The target is the UPF0125 protein JaAD80_08780 from Burkholderiales.

Target sequence: MAEANTPRIQVQVCHALPDSSFLRALTVPAGTTIGQAVEQSGLLQEIPGIDLAVNVVGIYGKKKPLDTVLREYDRIEVYRPLQADPKEARRRRASGKPAKA

Starting antibody Fv: VH: EVQLVQSGAEVKKPGASVKVSCKASGYTFTYDLIHWVRQAPGQGLEWIGGIMPVDGATFYRRKFQGRVTMTADTSTSTVYMELSSLRSEDTAVYYCARTAVRFPTHFEYWGQGTLVTVSS VL: DVQVTQSPSSLSASVGDRVTITCRSSQSSDNEYIIQLASWYLHKPGKAPQLLIYENSRRESGVPDRFSGSGSGTDFTLTISSLQPEDFATYYCQQFFGNLYTFGQGTKVEIK

Predicted complex (target, then binder):
């Protein structure tokens, strides 16, 4: 590999839980994608119910594809699945946070 | 320029709750977190948790999970920390402090502290 | 359950002395992507803590160059090259580990 020492960037991964949130700060190579950073954060091991085919992701409130290349200081948001109110989830098809009850 | 101004001292009985406020000025609420750190008499500093005011996400140290609630009012640029089921060992000076998204590793700005005394 | 231990717990020193304080974490992560970094604070009675050093060795703006930080992994050091009268205070190490902030128990630096 011609460039074995890729610069590292700081990013965060967060996910809301009923009582508190998961938050983890990472140092990852420049060029890392959202999907890669979520995997590297340990989130999927700590919260096995997360499925990136179902859970929408974003950065600062805006939905993003999993292959989005990260910028330094991005905070990746993995949004909650249909946990609290299935009726709200059936009515919404857009990405983003559920409406507050 | 950046200032964190906290509410005044409180005296509480065991079993009660206390709610301390921290008003931010010199910046607009963002994705930066406001944290709470306390110091009991003769003890060191202890991190309690933090809140991201823009969306209300909270992050609590496990020791305080179930007893602490943090909230934010973006219209007044104020965060609150409520600690319930108070015990004498909760007597401490409580500080609010800010981390930035760019520098999540440390606390650059601190409030002046709020003394909470828990006594019979 | 990361514990952070400072050494020494207290010391007596004179103006002009070189002071060295160490900070050790009980563990580190085997996940190379999780950040583990140290910061140092000065704390005087009746005042809020004051940041001196962050990210192991970076000096905060306005902090005199007699303060320096070093270390990596689980072991970190704060050095004051020539102690000044305003430096008599309690010093706290704080390690950041992923999403946790853990303070050492503090080191009180007193005038001899």
């Amino acid at each position: 590999m011609a460039e074995a020492n890729t610069p590292r960037i700081q990013v965060q991964v967060c996910h809301a839980l009923p009582d508190s949130s998961f938050l983890r700060a990472l140092t990852v190579p420049a060029g890392t994608t959202i999907g890669q950073a979520v995997e590297q954060s340990g989130l999927l091991q700590e919260i096995p119910g997360i499925d990136l085919a179902v859970n929408v992701v974003g950065i600062y409130g805006k939905k993003k594809p999993l292959d989005t290349v990260l910028r330094e200081y991005d905070r990746i948001e993995v949004y909650r699945p249909l946990q609290a109110d299935p009726k709200e989830a059936r009515r919404r098809r857009a990405s983003g946070k559920p409406a507050k009850a | 320029e950046v200032q964190l101004v906290q509410s005044g001292a409180e005296v509480k009985k065991p079993g009660a709750s206390v709610k301390v406020s921290c008003k931010a000025s010199g910046y607009t609420f963002t994705y930066d977190l406001i944290h709470w750190v306390r110091q009991a008499p003769g003890q060191g500093l202890e991190w309690i948790g933090g809140i991201m005011p823009v969306d209300g996400a909270t992050f609590y140290r496990r020791k305080f999970q179930g007893r602490v609630t943090m909230t934010a009012d973006t219209s007044t640029s104020t965060v609150y920390m409520e600690l319930s089921s108070l015990r004498s060992e909760d007597t401490a000076v409580y500080y609010c402090a800010r981390t930035a998204v760019r520098f999540p590793t440390h606390f650059e700005y601190w409030g002046q502290g709020t003394l909470v005394t828990v006594s019979s | 359950d990361v514990q952070v231990t400072q050494s020494p717990s207290s010391l007596s020193a004179s103006v002009g002395d070189r002071v060295t304080i160490t900070c050790r974490s009980s563990q580190s992560s085997d996940n190379e992507y999780i950040i583990q970094l140290a910061s140092w604070y000065l704390h005087k009675p009746g005042k809020a803590p004051q940041l001196l050093i962050y990210e192991n060795s970076r000096r905060e703006s306005g902090v005199p160059d007699r303060f320096s930080g070093s270390g990596s992994g689980t072991d970190f050091t704060l050095t004051i090259s020539s102690l000044q009268p305003e430096d008599f205070a309690t010093y706290y190490c704080q390690q950041f580990f992923g999403n946790l902030y853990t303070f050492g128990q503090g080191t009180k630096v007193e005038i001899k």

All structures and binding outcomes here are computed, not measured.

## Mutant 1

Heavy Asp55 to Leu in CDR-H2 and heavy Pro104 to Ala in CDR-H3 (numbering each chain sequentially) are together predicted to boost binding. Asp55 has no stable contact, whereas Leu55 rests against target Glu77, perhaps relieving repulsion between two acids. Pro104 grazes target Gln10 and Gln12; Ala104 grazes Gln12, Leu23 and Arg75. CDR-H2 also gains contacts with target Cys14, Ala16 and Asp19, while light Gly98 loses its backbone hydrogen bond to target Ala25. Neither edit can be credited alone, and both carry forward into the incumbent, the best design so far.

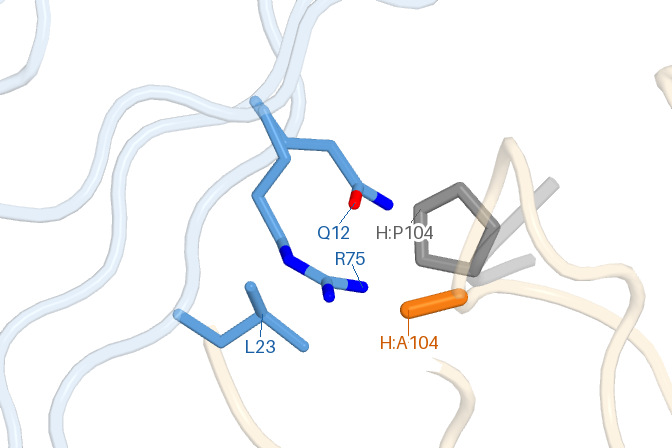
Heavy Pro104 to Ala, with the old side chain in gray overlaid on the new pose, the new one in orange, and target Gln12, Leu23 and Arg75 in blue. Only one of the repeated predictions is pictured each time, with dashes for its possible hydrogen bonds; the text counts only contacts that most of the models share.

## Mutant 2

Heavy Phe103 to Gln, in CDR-H3, is expected to leave binding about the same. Glutamine keeps the contact with target Tyr73 but drops Gln10, and heavy Arg102 picks up target Tyr60. The ring seems dispensable, but the incumbent stays.

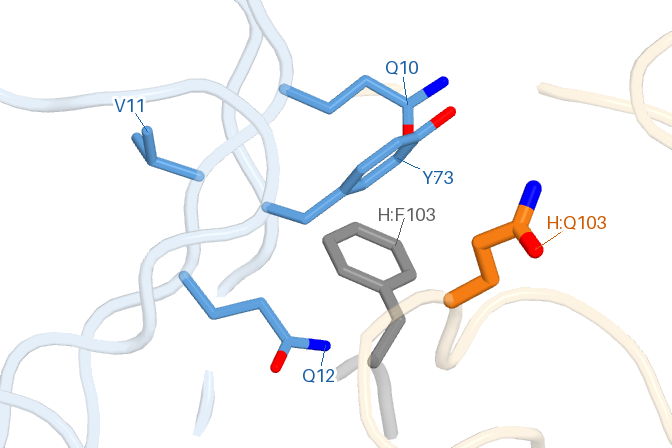
Heavy Phe103 to Gln, with target Gln10, Gln12 and Tyr73.

## Mutant 3

Light Asn99 to Leu, in CDR-L3, is predicted to diminish binding sharply. Both residues lie against target Leu23, yet heavy CDR-H2 loses its contacts with target Cys14, Ala16 and Glu77. Matching one leucine with another looks attractive locally, but it may unsettle the fit elsewhere.

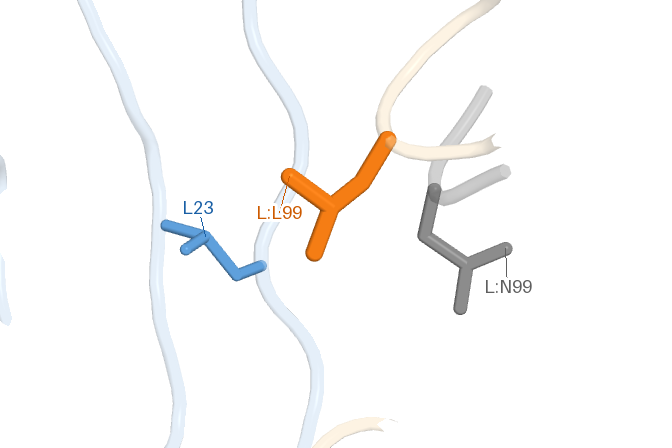
Light Asn99 to Leu beside target Leu23, with the old binder overlaid on the new pose.

## Mutant 4

In CDR-L1, light Asn31 to Gln is expected to hurt badly. Asn31 hydrogen-bonds to the backbone of target Gln40. Glutamine carries the same amide one carbon farther out, which could spoil that geometry, although the mutant cannot be placed reliably enough to tell.

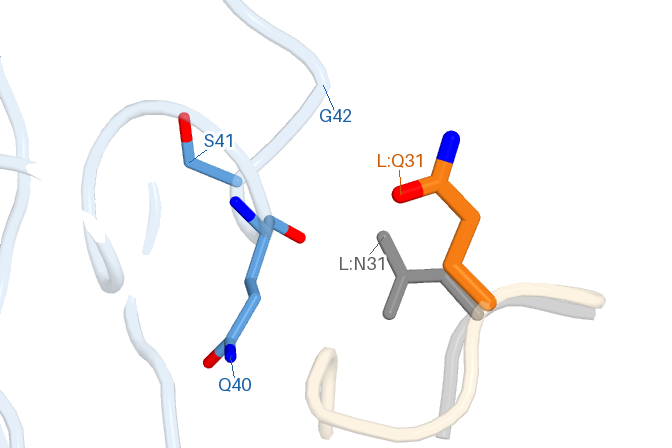
Light Asn31 to Gln, with target Gln40, Ser41 and Gly42.

## Mutant 5

Pairing light Tyr33 to Arg in CDR-L1 with light Glu55 to Asp in CDR-L2 is predicted to diminish binding. Arg33 keeps the backbone bond to target Thr27 and adds a hydrogen bond to Gln40, but brings positive charge near target Arg8. The shorter Asp55 loses glutamate's hydrogen bond and close contact with target Tyr73. Either cost might outweigh the gains, which include a salt bridge between heavy Arg102 and target Asp74.

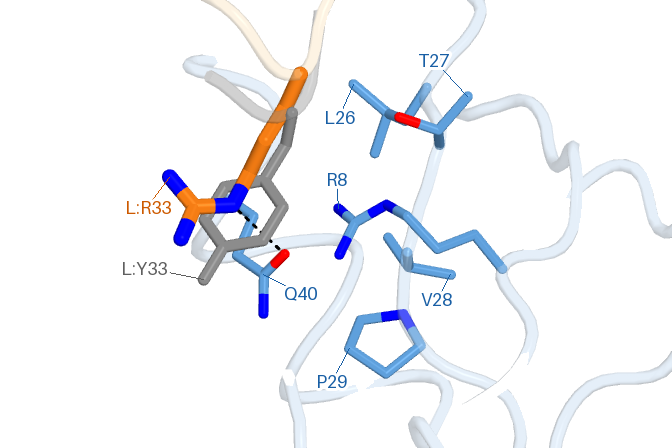
Light Tyr33 to Arg, with target Arg8, Thr27 and Gln40.

## Mutant 6

Heavy Phe59 to Tyr in CDR-H2, combined with light Tyr33 to Thr, is expected to hurt. Tyr59 adds target Phe22 to its contacts with Ser21 and Leu23. Thr33 retains the backbone bond to target Thr27 but no longer reaches Gln40. Hydrogen bonds from heavy Thr58 and light Asn31 also disappear, suggesting that both loops sit less well, though the edits cannot be separated.

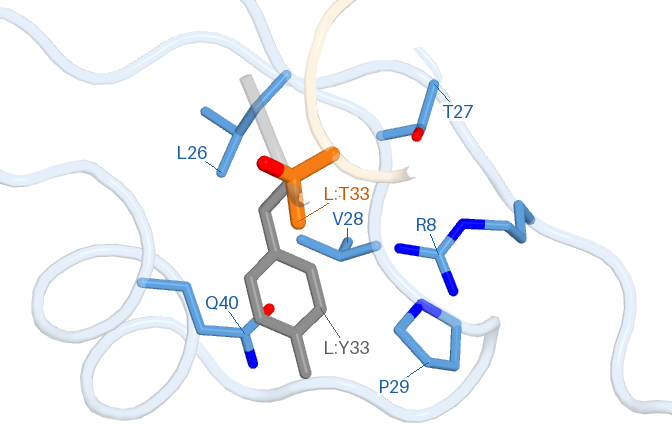
Light Tyr33 to Thr, with target Thr27, Val28 and Gln40.

## Mutant 7

With heavy Tyr31 to Trp in CDR-H1 and light Arg58 to Trp in CDR-L2, predicted binding diminishes greatly. In the incumbent, Tyr31 lies against target Tyr60 and Gly61, and Arg58 hydrogen-bonds to target Tyr73. The bulky indoles may not fit, but the mutant's placement is too uncertain to blame either.

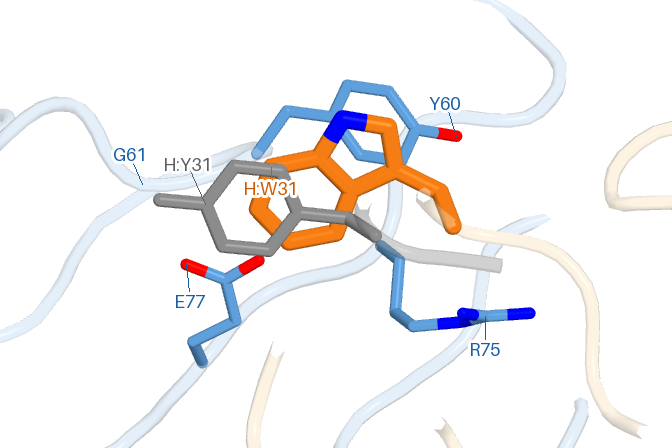
Heavy Tyr31 to Trp, with target Tyr60, Gly61 and Arg75.

## Mutant 8

Heavy Tyr31 to Asn is expected to help. Asparagine gives up target Gly61 but preserves the contact with Tyr60 and the hydrogen bond from its own backbone to target Arg75. Light Gly98 regains its backbone bond to target Ala25, so the smaller residue may let the whole antibody settle better. This mutant becomes the incumbent.

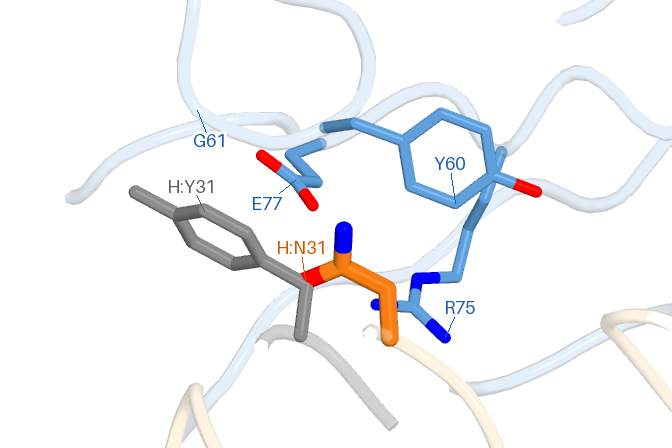
Heavy Tyr31 to Asn, with target Tyr60, Gly61 and Arg75.

## Mutant 9

Together, heavy Asn31 to Ser and light Asn99 to Ser are predicted to diminish binding. Each serine keeps the local contacts: target Tyr60 and Arg75 for the first, Leu23 for the second. The visible loss is the bond between light Gly98 and target Ala25, which this pair alone cannot assign to either edit.

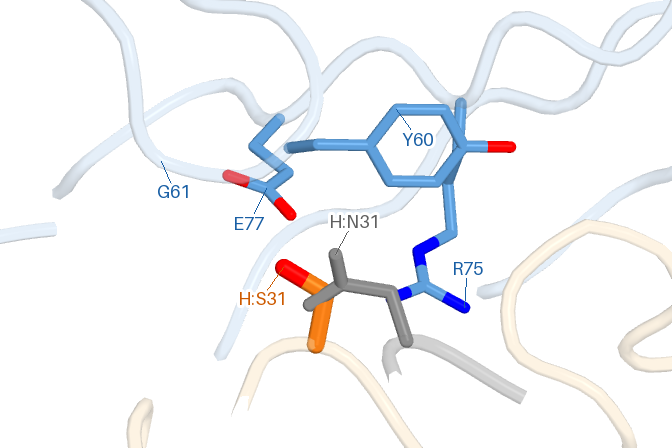
Heavy Asn31 to Ser, with target Tyr60 and Arg75.

## Mutant 10

On its own, light Asn99 to Ser is expected to hurt. Serine still touches target Leu23 and hydrogen-bonds to its backbone, but neighboring light Gly98 again lets go of target Ala25. This edit could therefore account for the previous result, and asparagine may help shape the loop.

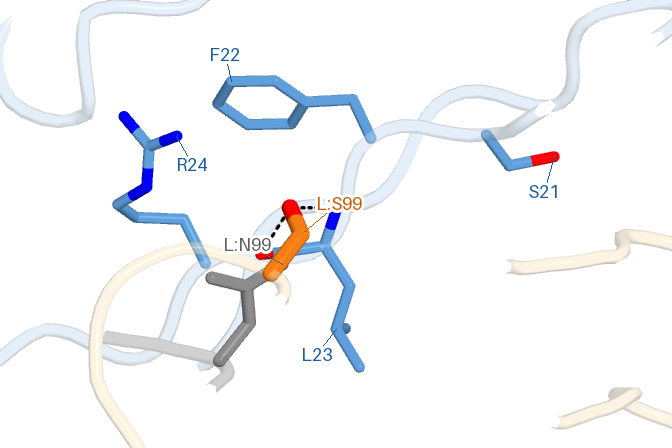
Light Asn99 to Ser, with target Ser21 through Arg24.

## Mutant 11

Heavy Phe59 to Val is predicted to diminish binding steeply. The phenyl ring spans target Ser21, Phe22 and Leu23, whereas valine reaches only Leu23. Being hydrophobic is apparently not enough, since covering this strand also takes breadth.

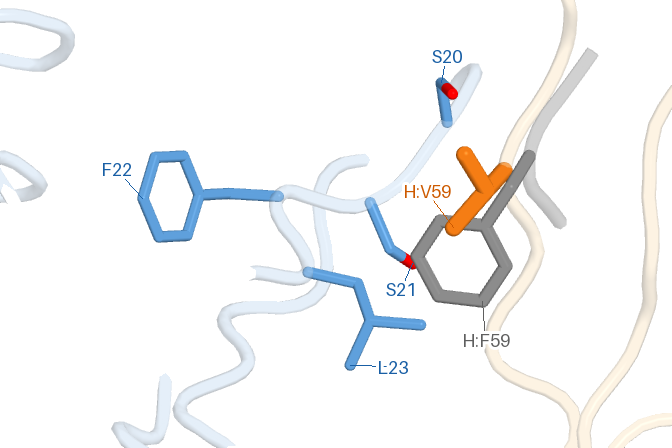
Heavy Phe59 to Val, with target Ser20 through Leu23.

## Mutant 12

Heavy Leu33 to Glu, in CDR-H1, is expected to hurt severely. Leu33 only brushes target Leu23 and Arg75. An acid might seem a good partner for that arginine, but no dependable bound structure emerges. One possibility is that partly burying a charge costs more than pairing it returns.

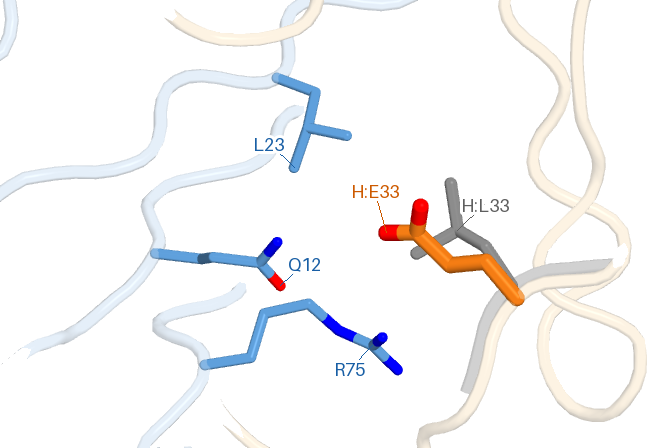
Heavy Leu33 to Glu, overlaid on the earlier pose, with target Gln12, Leu23 and Arg75.

## Mutant 13

In CDR-H3, heavy Arg102 to Val greatly diminishes predicted binding. Arginine merely skims target Tyr73, and valine skims Tyr60 and Tyr73. These contacts do not explain so large a loss.

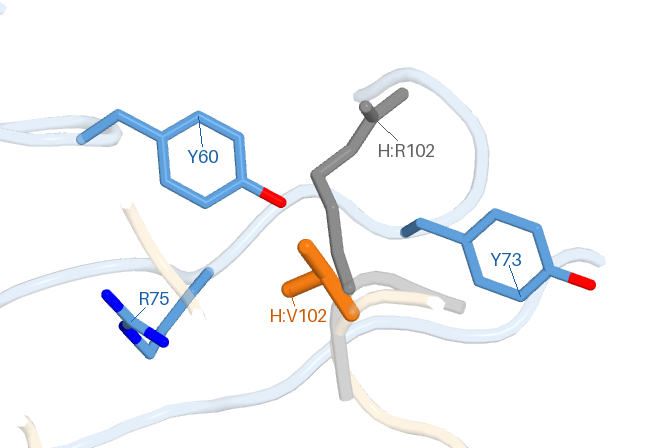
Heavy Arg102 to Val, with target Tyr60, Tyr73 and Arg75.

## Mutant 14

Light Asn31 to Ser is expected to hurt a great deal. The hydrogen bond to the backbone of target Gln40 vanishes, as do the backbone bonds from light Ile35 and Gly98 to target Ala25. Since longer glutamine also fares poorly, asparagine's particular reach probably anchors CDR-L1.

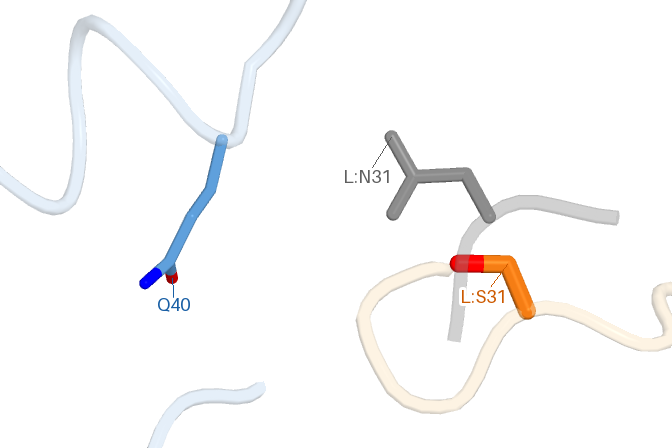
Light Asn31 to Ser beside target Gln40.

## Mutant 15

Light Glu32 to Pro in CDR-L1, along with light Asn99 to Ser, is predicted to diminish binding sharply. Glu32 lightly touches target Arg8 and Thr27; proline grazes only Thr27. Ser99 now bonds to target Leu23 backbone to backbone, and light Gly98 loses its bond to target Ala25. The serine alone costs less, so proline probably adds harm, perhaps by constraining the loop or removing an acid near Arg8.

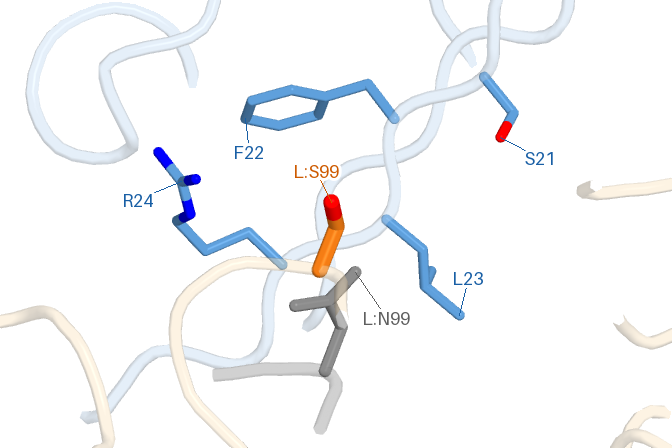
Light Asn99 to Ser, with target Phe22, Leu23 and Arg24.

## Mutant 16

Heavy Phe103 to His plus light Ile35 to Arg, in CDR-L1, is expected to hurt. His103 sits more snugly against target Tyr73. Arg35 keeps the backbone bond to target Ala25 and hydrogen-bonds to Gln10, but gives up isoleucine's packing along Ala25, Leu26 and Thr27. Light Ile34 and Gly98 lose contacts too. Gains at light Arg58, Phe96 and Asn99 seem not to compensate, though neither edit is tested alone.

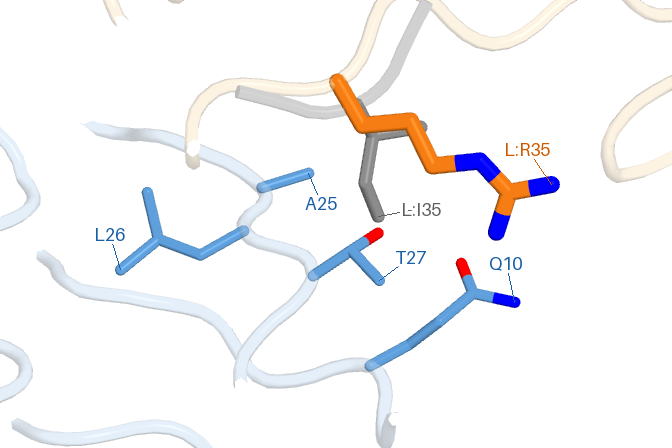
Light Ile35 to Arg, with target Gln10, Ala25, Leu26 and Thr27.

## Mutant 17

Heavy Arg102 to Met is predicted to diminish binding severely. Methionine trades a glancing contact with target Tyr73 for packing against Tyr60, and the antibody shifts on the target. Like valine, it lacks arginine's charged group, which may matter in ways the contacts do not show.

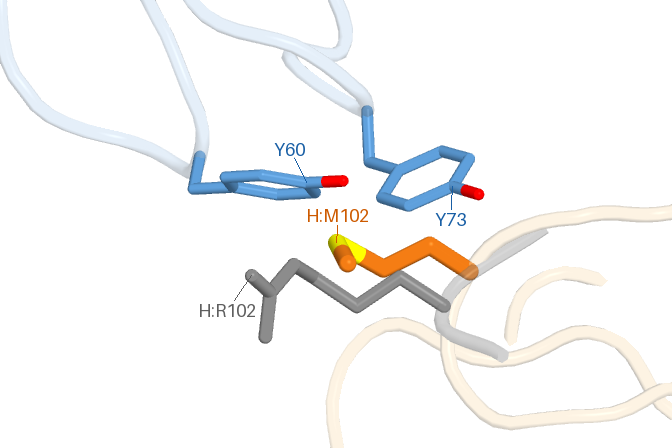
Heavy Arg102 to Met, with target Tyr60 and Tyr73.

## Mutant 18

Light Gly98 to Ile, in CDR-L3, is expected to hurt badly. The backbone bond to target Ala25 gives way to contacts with Glu77 and Tyr79 as the antibody moves. Heavy Thr58, light Ile34 and light Asn99 lose contacts with target Ser21, Arg24 and Leu23, respectively. The original arrangement probably has no room for a branched side chain.

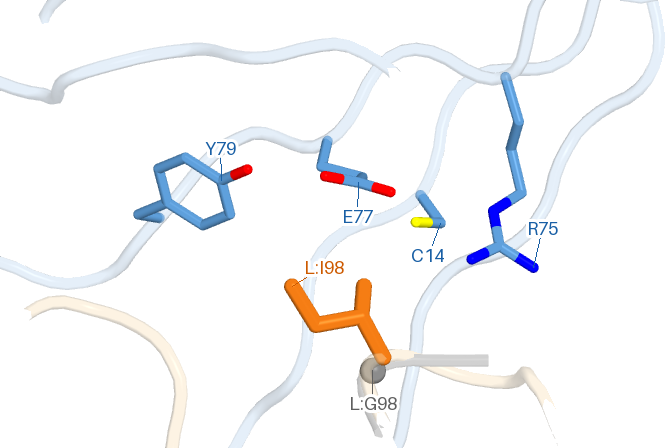
Light Gly98 to Ile, with the old binder overlaid on the new pose beside target Cys14, Arg75, Glu77 and Tyr79.

## What the predictions favor

The best design is mutant 8, which carries heavy Tyr31 to Asn, Asp55 to Leu and Pro104 to Ala. Together these edits are predicted to boost binding greatly over the start.

Final sequence: VH: EVQLVQSGAEVKKPGASVKVSCKASGYTFTNDLIHWVRQAPGQGLEWIGGIMPVLGATFYRRKFQGRVTMTADTSTSTVYMELSSLRSEDTAVYYCARTAVRFATHFEYWGQGTLVTVSS VL: DVQVTQSPSSLSASVGDRVTITCRSSQSSDNEYIIQLASWYLHKPGKAPQLLIYENSRRESGVPDRFSGSGSGTDFTLTISSLQPEDFATYYCQQFFGNLYTFGQGTKVEIK

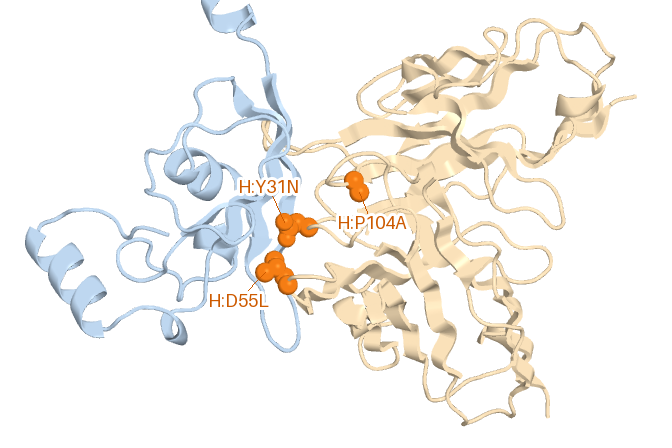
The final complex, with the target in pale blue, the binder in pale orange and the side chains that differ from the start as orange spheres.

The predictions favor a binder that follows the target from Ser21 to Thr27 with backbone hydrogen bonds, made by heavy Thr58 and light Tyr33, Ile35 and Gly98. Side chains appear to secure this fit: a broad aromatic at heavy 59, a branched hydrophobe at light 35 and probably tyrosine at light 33, against target Gln40. Asparagine is preferred at light 31 and 99, where it bonds to the target backbone, and glycine at light 98.

Near target Tyr60 and Arg75, the models favor a compact asparagine at heavy 31. Leucine at heavy 55 and alanine at heavy 104 are supported only as a pair, and neither is a main contact in the final complex. Heavy Leu33 and Arg102 are worth keeping despite their faint contacts, while heavy 103 tolerates glutamine.

The predictions argue against bulk at light 98, a small residue at heavy 59, an acid at heavy 33 and, less certainly, positive charge near target Arg8 or proline at light 32. A new local contact is not expected to help if it costs the hold along the target strand.